Interviewer: The target is 1-acyl-sn-glycerol-3-phosphate acyltransferase from Pectinatus, and the binder is a nanobody. Both are numbered sequentially along the chains shown here.

Target sequence: MNFGYRFLHRFFYIIYKVFFSAKSYNAQEVPYDGGLIIAANHLSNWDPMLISCFLKRPVGYMAKQELFNVPVLGMALKNLYSFPVRRGAFDKTAIKTAINRLKGGECMGVFPEGHRSKDGKMQQAATGVALIAAKTQVPVIPTAVINTNKIFKLGSFFPVIKVIYGQPLYYTGDKVDKAQLQEFTDKIMQQIQNLINSDKT

Starting nanobody sequence: QVQLVESGGGLVQPGGSLRLSCAASGSISSFAFVGWYRQAPGEQRESVASMNRKGGAFYADSVKGRFTISRDNAKNTVALQMNSLKPEDTAVYYCHAYLGKKKGSSQYWGQGTQVTVSS

Folding the sequences together gives this model.
């Protein structure tokens, strides 16, 4: 873990804890070593660092290529073990890069929806996460982020934000085909939704 | 390479208990995850319990409070204590391990042991 990552990790941890009363659930269950996918719903630009700041290992993300050219932000993204993508999270190049990093023992954060939710509800996911999991055979940790879309909004300017890590899912299909990839994708999304729903009780 | 062998399955009455054991041919302290999965006829394999390297445990909601996962690093075994068994717990139970290395990470599955809960 490089110095830049340690600084950003600690900085955002303090911000989230102090200003947003951030809570994490089951972070201790997330492995410290080996290839691992964190699959989460996506509500806000605050989500990657919220997921990362409660974990004791670096989590890499896909980020738009143009963001790497922005001063300070581009340096921060490199220090966060992120990599650039041209056409979104699941183009062929991004998938190959993610597979290589996961086989190298890195942890990757992925948002199966491919974009932030406009209304806070989960949307139809692409099968790219399932394909990466099938090709690497690494665990997928379904993860829920809660209330990050309310940060600095009227009526809830300083919301209580949460991250809930679930149990590992594994691609157990006997083939890598469209139907089995969709089935696994649906399982991932259902587990994320179950985690979101567990917060409302 | 790594082999996982389950034991302790069998027939038990509702409300009874069983203890499943999984012996590993390698050091289990090197696995990022160890755990138990089950598959009933006509269903997909589902997670029952898992444990990370530091002993953090997770349980499926359907078994919380009834099942306990444990491990013995000295004996290279992972155990699942199953109490208050219900007919719905009837399945083939599989030991699972994930070797989280920087290179050469792999999943390992046992052959399975049948657990039947029936009057």
């Amino acid at each position: 873990m490089n110095f830049g990552y340690r600084f950003l990790h600690r900085f955002f941890y303090i911000i989230y804890k102090v200003f947003f009363s951030a809570k994490s659930y089951n972070a201790q269950e997330v492995p410290y070593d080996g290839g691992l996918i964190i699959a989460a719903n996506h509500l806000s630009n605050w989500d990657p660092m919220l997921i990362s700041c409660f974990l004791k290992r670096p989590v890499g993300y896909m980020a738009k290529q143009e963001l790497f050219n922005v001063p300070v932000l581009g340096m921060a993204l490199k220090n966060l073990y992120s990599f650039p993508v041209r056409r979104g999270a699941f183009d062929k190049t991004a998938i190959k890069t993610a597979i290589n990093r996961l086989k190298g023992g890195e942890c990757m954060g992925v948002f199966p929806e491919g974009h932030r939710s406009k209304d806070g509800k989960m949307q139809q996911a692409a099968t790219g996460v399932a394909l990466i999991a099938a090709k690497t055979q690494v665990p997928v940790i379904p993860t829920a982020v809660i209330n990050t879309n309310k940060i600095f909004k009227l009526g809830s300017f300083f919301p209580v934000i949460k991250v809930i890590y679930g149990q590992p899912l594994y691609y157990t299909g006997d083939k890598v085909d469209k139907a089995q990839l969709q089935e696994f994708t649906d399982k991932i999304m259902q587990q994320i939704q179950n985690l979101i729903n567990s917060d409302k009780t | 390479q790594v082999q996982l062998v389950e034991s302790g399955g069998g027939l038990v009455q509702p409300g009874g208990s069983l203890r499943l054991s999984c012996a590993a041919s390698g050091s289990i302290s090197s696995f990022a995850f160890v755990g138990w999965y089950r598959q009933a006829p006509g269903e997909q394999r589902e997670s029952v319990a898992s444990m990370n390297r530091k002993g953090g445990a997770f349980y499926a909601d359907s078994v919380k409070g009834r099942f306990t996962i444990s491990r013995d690093n000295a004996k290279n075994t992972v155990a699942l204590q199953m109490n208050s068994l219900k007919p719905e717990d009837t399945a083939v139970y599989y030991c699972h391990a994930y070797l989280g290395k920087k290179k050469g990470s792999s999943q390992y599955w046992g052959q399975g042991t049948q657990v039947t809960v029936s009057s």

Designer: Every structure and every outcome we discuss is computed, not measured, so real binding could turn out differently.

Interviewer: The first variant pairs p.Ala57Gly with p.Gly100Ile. What do the old residues do?

Designer: Ala57, in the binder's CDR2, makes a backbone hydrogen bond to the target's Glu29. Gly100, in CDR3, lightly touches the target's Gly34. Together the replacements are predicted to destabilize the complex strongly, so the starting sequence remains the working design. The model gives no reliable pose, so there are no new contacts to read. One possible reason is that bulky isoleucine fits poorly where glycine sat close to the target, but the pair doesn't separate that from the change at 57.

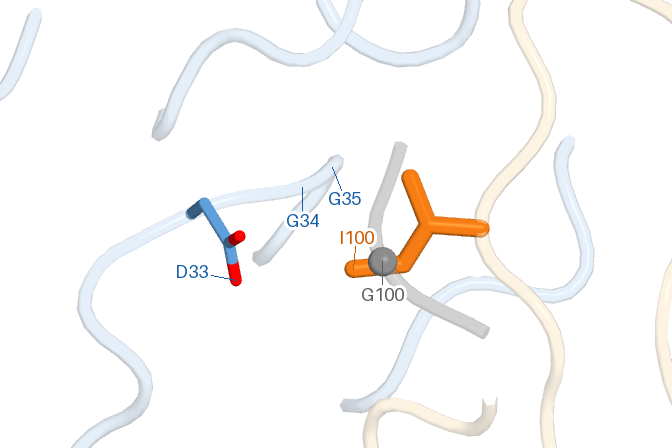
Close-up of p.Gly100Ile near the target's Asp33, Gly34 and Gly35, with the old side chain gray, the new one orange and the target's residues blue. Dashes in these pictures mark polar contacts in a single prediction; only those that persist from model to model count as bonds in the text.

Interviewer: Next, on the same starting sequence, come p.Ser50Ile and p.Ala57Thr, both in CDR2.

Designer: Ser50 has only light contact with the target's Gln167 and Pro168, while Ala57 has that backbone hydrogen bond to Glu29. The pair is computed to be neutral, and the working design doesn't change. Ile50 now rests against Pro168, as one greasy side chain may do with another. Thr57 keeps only a loose touch on Glu29, though the binder's Asn52 gains a hydrogen bond to that same residue. Gains and losses may roughly cancel.

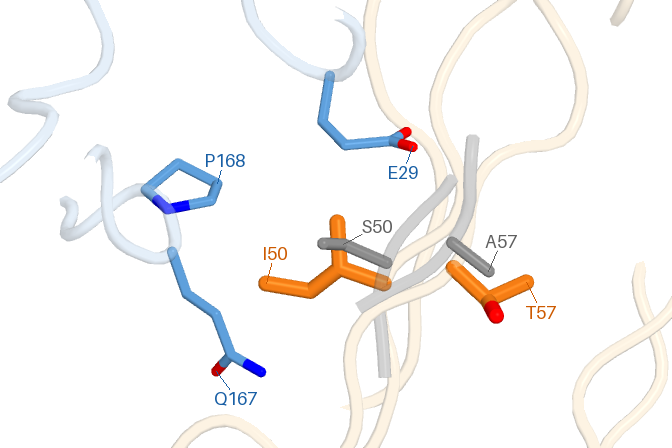
Close-up of p.Ser50Ile and p.Ala57Thr beside the target's Glu29, Gln167 and Pro168.

Interviewer: Now a single replacement in CDR1, p.Phe33Arg. What is Phe33 touching?

Designer: Its ring lies against three target prolines: Pro31, Pro139 and Pro168. Swapping it for arginine is predicted to destabilize the complex, and we stay with the starting sequence. The variant has no dependable modelled pose, so what Arg33 would touch is unknown. A likely reason is that a charged side chain is a poor substitute for an aromatic ring on a nonpolar, proline-rich surface.

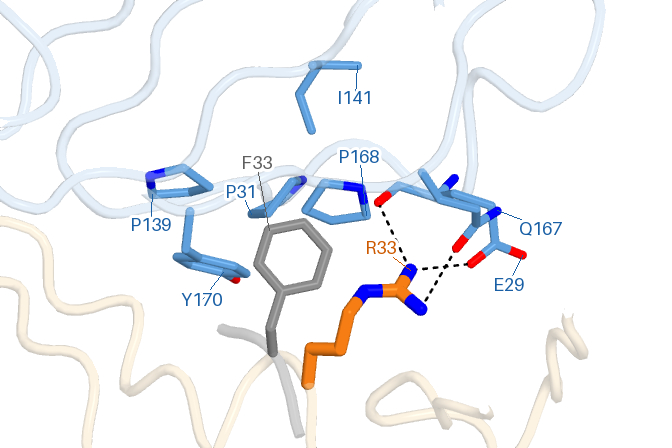
Close-up of p.Phe33Arg among target residues including Pro31, Pro139, Ile141 and Pro168.

Interviewer: Position 57 returns in the next variant, as p.Ala57Leu, along with p.Ser105Ile in CDR3.

Designer: Ala57 again starts with its backbone hydrogen bond to the target's Glu29. Ser105 has no lasting contact with the target. The combination is computed to be unfavorable, which leaves the working design as it was. Once more the pose can't be trusted, so the contacts don't explain the result. Leucine's extra bulk beside Glu29 may contribute, but Ile105 could matter too.

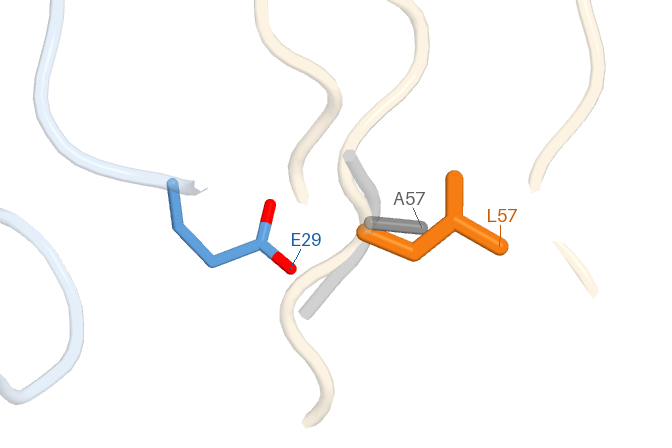
Close-up of p.Ala57Leu and the target's Glu29.

Interviewer: What about keeping an aromatic at 33? This variant has p.Phe33Trp, plus p.Lys102Arg in CDR3.

Designer: Phe33 sits on the target's Pro31, Pro139 and Pro168, and the binder's Lys102 brushes the target's Lys103, Gly104 and Gly105. The model expects this pair to destabilize the complex, so neither replacement is kept. Trp33 still covers Pro31 and Pro168 but no longer packs on Pro139. Arg102 gains a backbone-to-backbone hydrogen bond with Gly105. Perhaps the larger ring suits the proline surface less well, though the two changes aren't tested apart.

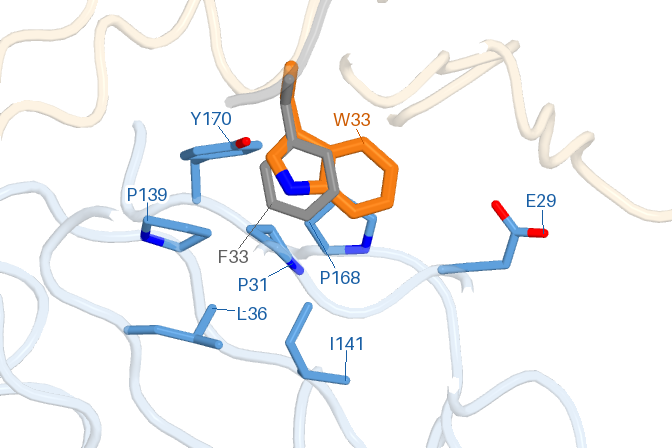
Close-up of p.Phe33Trp near target residues including Pro31, Pro139, Pro168 and Tyr170.

Interviewer: p.Ser50Ile comes back next, this time with p.Gln107Leu in CDR3, still on the starting sequence.

Designer: Gln107 hydrogen-bonds to the target's Gln137 and packs against its Tyr170. Ser50 only grazes Gln167 and Pro168. This one is predicted to leave stability about where it was, and the working design stands. Leu107 gives up the hydrogen bond but packs on both Gln137 and Tyr170, while Ile50 again rests on Pro168. Nonpolar contact may be making up for the lost polar one.

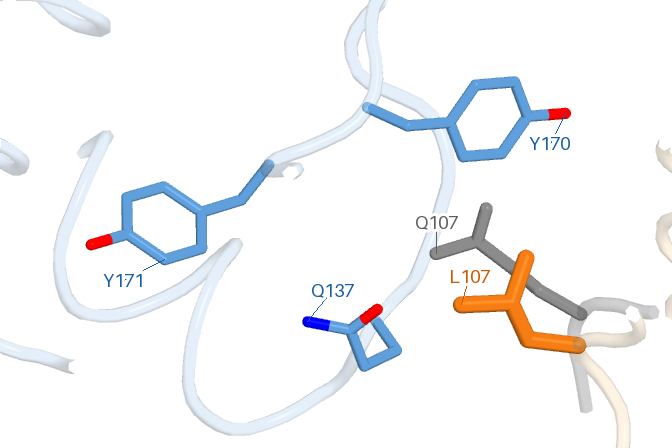
Close-up of p.Gln107Leu with the target's Gln137, Tyr170 and Tyr171.

Interviewer: The next two are p.Gly56His in CDR2 and p.Ser105Arg in CDR3.

Designer: Gly56 lightly touches the target's Glu29, and Ser105 has no steady partner there. As a pair they are computed to be strongly unfavorable, and the starting sequence is retained. No trustworthy pose comes out for the variant, so I can't say where His56 or Arg105 would go. The contacts offer no explanation, and the pair can't show which change matters more.

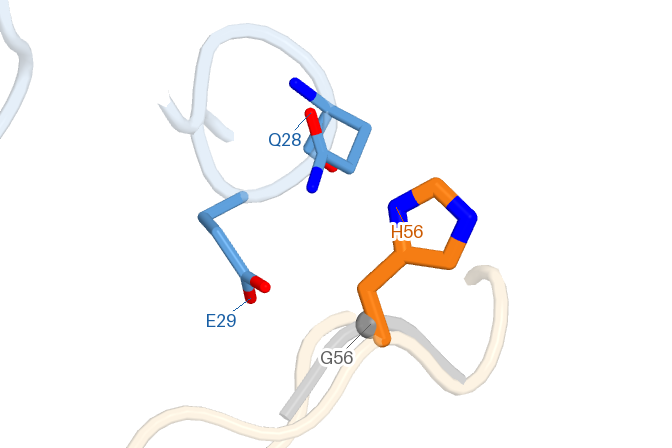
Close-up of p.Gly56His, laid onto the earlier design's pose, near the target's Gln28 and Glu29.

Interviewer: Two CDR3 replacements now: p.Gly100Ala and p.Lys103Gly.

Designer: Gly100 lightly touches the target's Gly34. The binder's Lys103 has a slight contact with the target's own Lys103. This pair is predicted to stabilize the complex, and both replacements enter the working design. Ala100 lightly touches Asp33 as well as Gly34, and the binder's neighboring Gly104 gains a backbone-to-backbone hydrogen bond with the target's Lys103. One plausible reason is that removing the binder's lysine takes a positive charge away from another positive charge. Alanine's share is unclear.

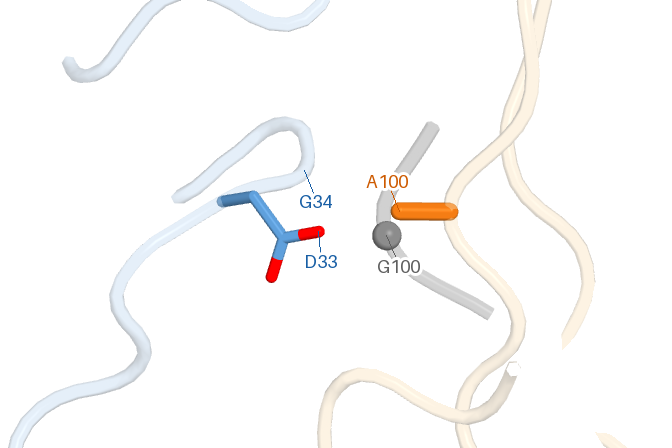
Close-up of p.Gly100Ala near the target's Asp33 and Gly34.

Interviewer: Building on that, the next variant has p.Lys54Val in CDR2 and p.Gln107Trp in CDR3.

Designer: Lys54 packs against the target's Tyr32. Gln107 has its hydrogen bond to Gln137 and its packing on Tyr170. Here the prediction is a large loss of stability, so the working design keeps Lys54 and Gln107. The model settles on no reliable pose. Tryptophan is much bulkier than glutamine and may not fit between those neighbors, but the loss of Lys54 could be just as important.

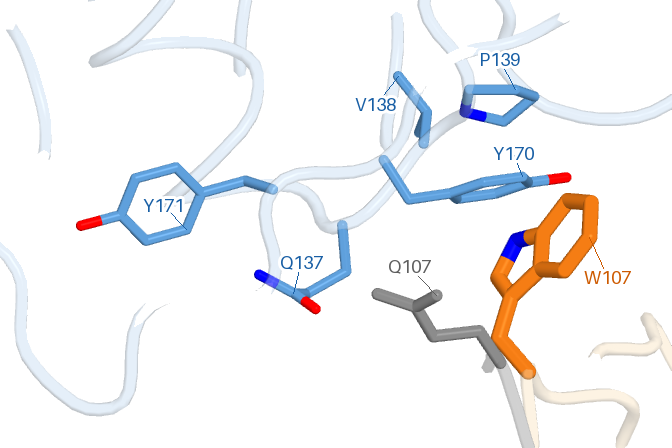
Close-up of p.Gln107Trp, laid onto the earlier design's pose, near target residues including Gln137, Pro139 and Tyr170.

Interviewer: Back to CDR2 for p.Gly56Asn and p.Phe58Leu. What is there beforehand?

Designer: Gly56 only skims the target's Gln28 and Glu29. Phe58 is much busier: it packs on a broad patch including Asn26, Glu29, Tyr165, Gln167 and Pro168, and its backbone hydrogen-bonds to Gln167. The computed effect of the pair is close to nil, and neither change is adopted. Asn56 packs on Gln28 and Glu29 and hydrogen-bonds to the backbone of Gln28. Leu58 keeps its backbone bond but covers a smaller patch. The new contacts at 56 may offset what the smaller side chain gives up.

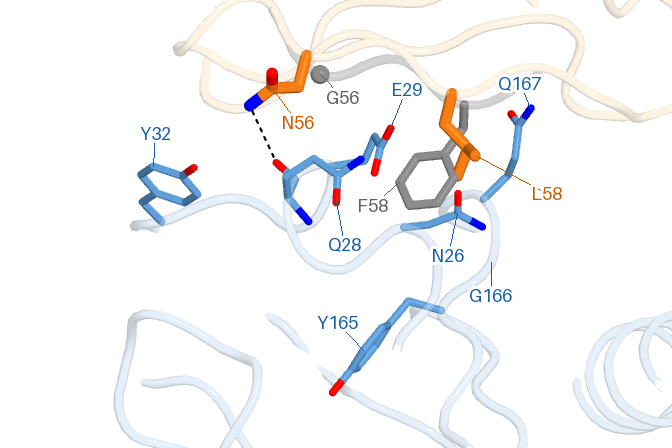
Close-up of p.Gly56Asn and p.Phe58Leu near target residues including Asn26, Gln28, Glu29 and Gln167.

Interviewer: The next replacement stands alone: p.His96Ser, in CDR3.

Designer: His96 packs its ring on the target's Tyr170. Changing it to serine is computed to be highly unfavorable, and histidine stays in the working design. The variant's pose is too uncertain to read. Since this is the only change, the predicted loss belongs to position 96. Serine is small and has no ring to lay against the tyrosine, which probably explains much of it.

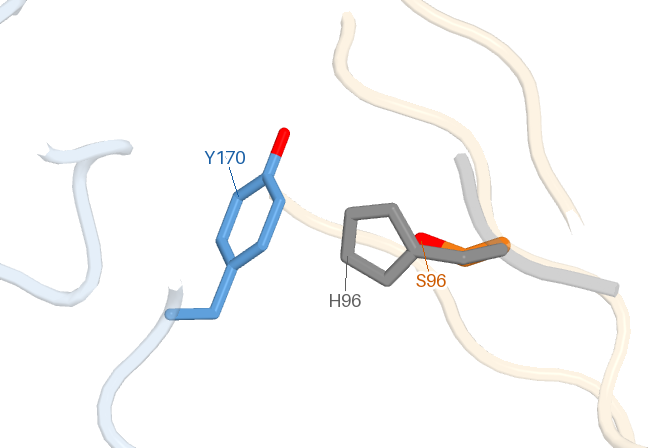
Close-up of p.His96Ser and the target's Tyr170.

Interviewer: Position 33 again, with p.Phe33Tyr, joined by p.Ala57Arg.

Designer: In the current working design, Phe33 packs on the target's Pro31 and Pro168, and Ala57 has a slight contact with Glu29. The pair is predicted to destabilize the complex, so both old residues remain. Tyr33 holds on to the two prolines and even adds a hydrogen bond to the backbone of Glu29. Arg57, despite its charge, makes only loose contact with Glu29. Elsewhere, the binder's Val48 loses a backbone hydrogen bond to Gln167, and Ser50 and Asn52 lose packing. Those losses may outweigh the new bond.

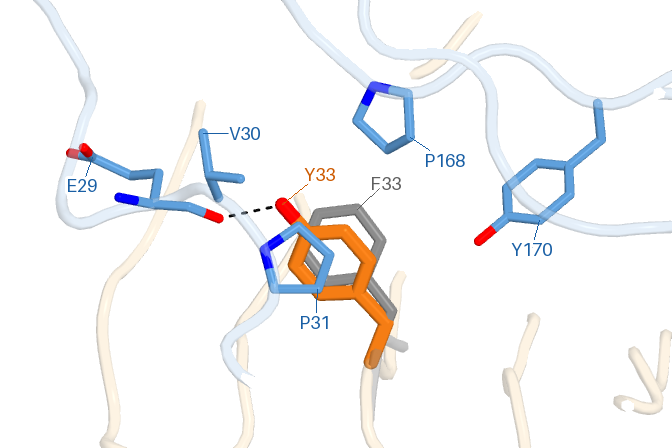
Close-up of p.Phe33Tyr near target residues including Glu29, Pro31 and Pro168.

Interviewer: In CDR3, p.Tyr98Trp is combined with p.Ala100Ser.

Designer: Tyr98 hydrogen-bonds to the backbone of the target's Gly35 and packs on Val138, Pro139 and Tyr170. Ala100 lightly touches Asp33 and Gly34. A severe loss of stability is predicted, and the working design is untouched. There is no dependable pose to inspect. Tryptophan is larger and lacks tyrosine's hydroxyl, so it may not replace that mix of packing and hydrogen bonding. Ser100 can't be ruled out as a contributor.

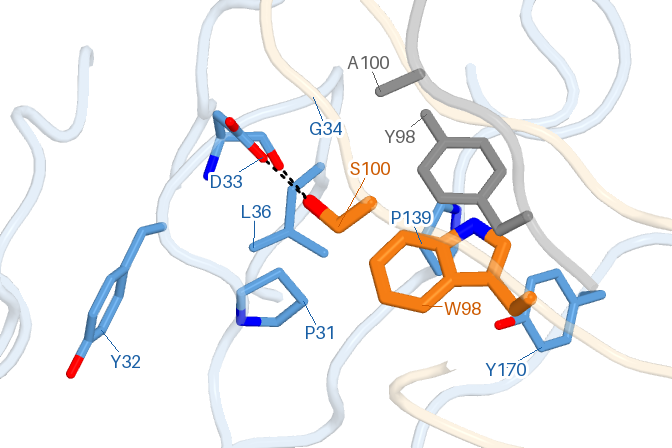
Close-up of p.Tyr98Trp and p.Ala100Ser near target residues including Asp33, Gly34, Pro139 and Tyr170.

Interviewer: Now p.Lys54Arg and p.Gly56Phe, side by side in CDR2.

Designer: Lys54 packs on the target's Tyr32, and Gly56 barely meets Gln28 and Glu29. The two together are computed to be favorable, and both are carried forward. Arg54 packs on Gln28 and Glu29 and forms a salt bridge with Glu29, while Phe56 packs on Glu29 too. Some contacts fade elsewhere, including a hydrogen bond from the binder's Ser47 to Gln167. The likely benefit is opposite charges meeting at Glu29, with extra packing beside them, but the pair doesn't divide the credit.

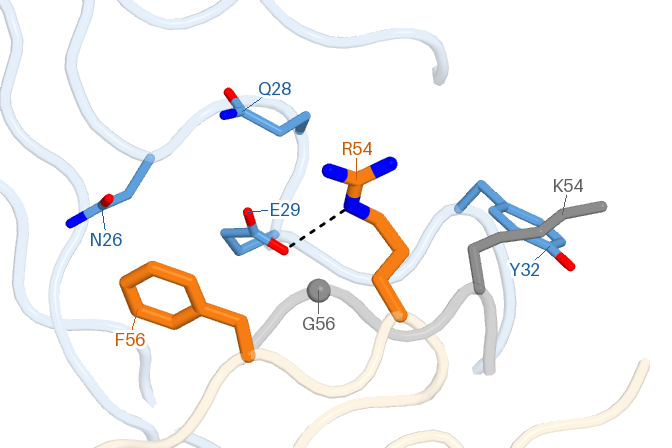
Close-up of p.Lys54Arg and p.Gly56Phe near the target's Asn26, Gln28, Glu29 and Tyr32.

Interviewer: With those in place, p.Asn52Ser is tried alone. It's in CDR2 as well.

Designer: Asn52 hydrogen-bonds to Glu29 of the target, through both its side chain and its backbone. The shorter serine is predicted to stabilize the complex, so it joins the working design. Ser52 keeps a hydrogen bond to the Glu29 side chain and packs on that residue, and nearby Phe56 now also packs on Asn26. The binder's Arg53 loses its salt bridge with Asp33, however. A smaller polar residue may simply fit better in this crowded spot, though the contacts alone don't settle it.

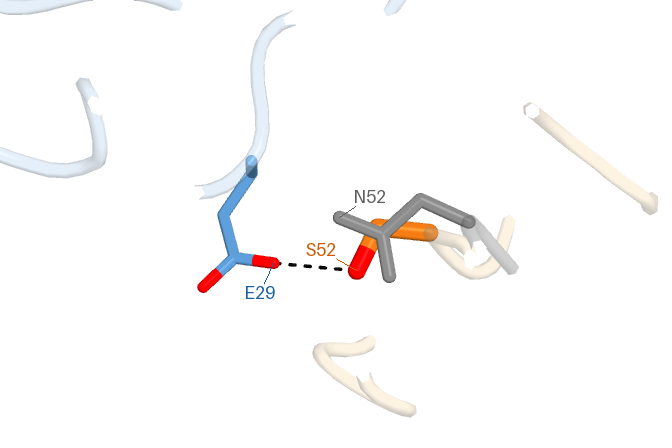
Close-up of p.Asn52Ser and the target's Glu29.

Interviewer: The next variant brings in two charges: p.Ala32Lys in CDR1 and p.Gly103Glu in CDR3.

Designer: Ala32 packs on the target's Pro31, and the binder's Gly103 lightly touches Lys103, Gly104 and Gly105. This pair is computed to be unfavorable, and the working design keeps alanine and glycine. Lys32 still packs on Pro31 and does form a salt bridge with Asp33. Glu103 has only a slight contact with the target's Lys103, with no salt bridge. The contacts don't really account for the predicted loss, which is a reminder that an added salt bridge guarantees nothing.

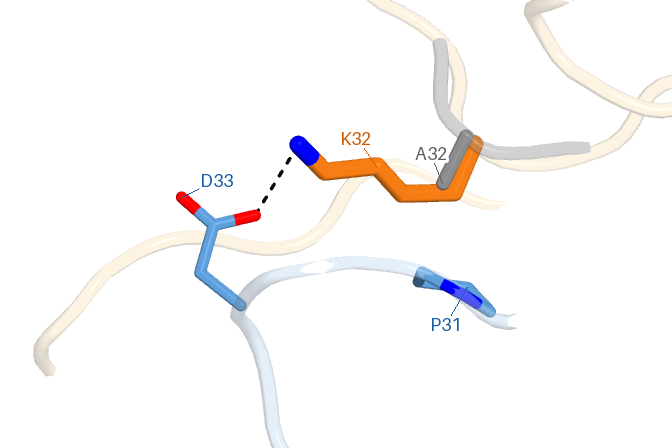
Close-up of p.Ala32Lys near the target's Pro31 and Asp33.

Interviewer: p.Val34Ile, also in CDR1, is a single replacement. Does Val34 meet the target?

Designer: No, it has no steady contact with it. The replacement is predicted to make no real difference to stability, and valine stays. Ile34 doesn't reach the target either. Swapping one nonpolar side chain for a slightly larger one, away from the interface, plausibly changes little.

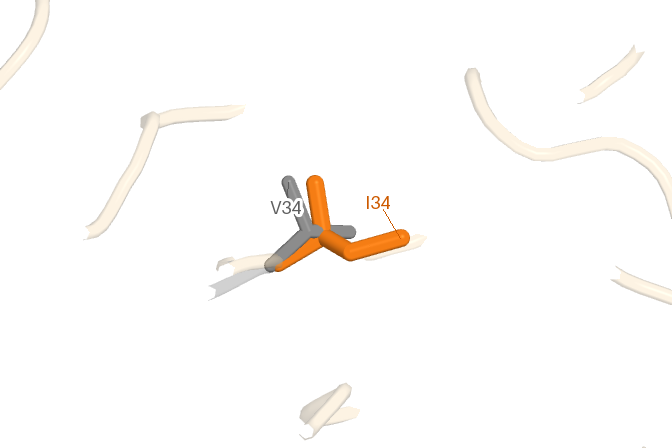
Close-up of p.Val34Ile, with no target residue close enough to be drawn.

Interviewer: And p.Ala57Pro with p.Ala100Gly?

Designer: In the working design, Ala57 no longer has a lasting contact with the target, and Ala100 lightly touches Asp33 and Gly34. The computed result is a tie, so neither replacement is taken up. Pro57 makes no steady contact, and Gly100 touches the same two residues as before. With so little altered at the interface, a neutral prediction is unsurprising.

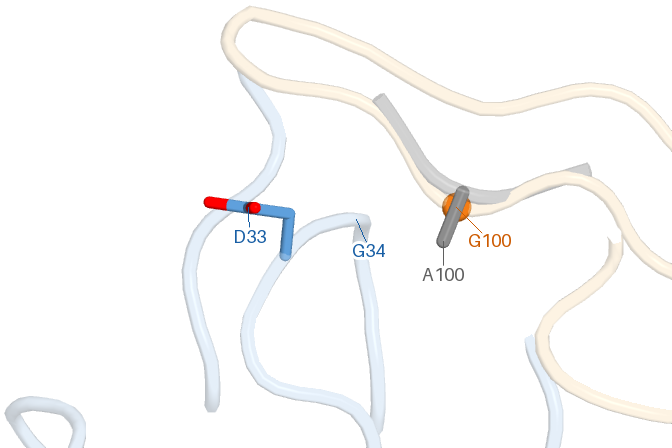
Close-up of p.Ala100Gly near the target's Asp33 and Gly34.

Interviewer: Which design is the overall best, then?

Designer: The one that includes p.Asn52Ser, together with p.Lys54Arg, p.Gly56Phe, p.Gly100Ala and p.Lys103Gly. Compared with the start, it is predicted to form a far more stable complex.

Final nanobody sequence: QVQLVESGGGLVQPGGSLRLSCAASGSISSFAFVGWYRQAPGEQRESVASMSRRGFAFYADSVKGRFTISRDNAKNTVALQMNSLKPEDTAVYYCHAYLAKKGGSSQYWGQGTQVTVSS

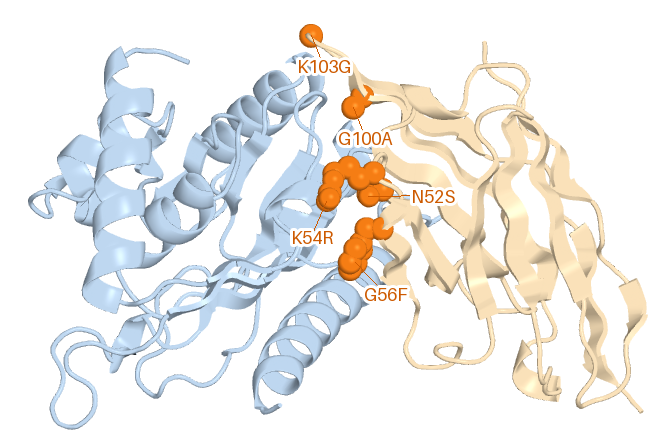
The whole final complex, with the target pale blue, the binder pale orange and the side chains that differ from the start shown as orange spheres.

Interviewer: What does this target want from a binder?

Designer: The predictions favor an aromatic residue on the proline surface formed by the target's Pro31 and Pro168, and phenylalanine at 33 is the best found. Arginine there is unfavorable by itself; tryptophan and tyrosine also lose, but only in pairs.

Around the target's Tyr170, the predictions favor keeping His96, whose loss to serine is costly on its own. Tyr98 also looks worth keeping, since it joins packing to a hydrogen bond with Gly35, though its tryptophan swap came with a second change. At 107, glutamine or leucine seems acceptable, while tryptophan is doubtful.

Glu29 is the other anchor. The modelled preference is for a small polar serine at 52, a positively charged arginine at 54 and an aromatic phenylalanine at 56, with the last two supported only as a pair. Position 58 appears to need nonpolar bulk, and leucine is tolerated there alongside Asn56.

Where CDR3 runs close to Gly34, a small residue at 100 is the safer expectation: glycine and alanine both do well, and isoleucine appears only in a losing pair. At 103, glycine is favored over lysine or glutamate, again from paired changes. What the predictions advise against is placing charge on the proline surface, forcing bulk into tight spots, or trusting a new salt bridge or hydrogen bond to pay for itself.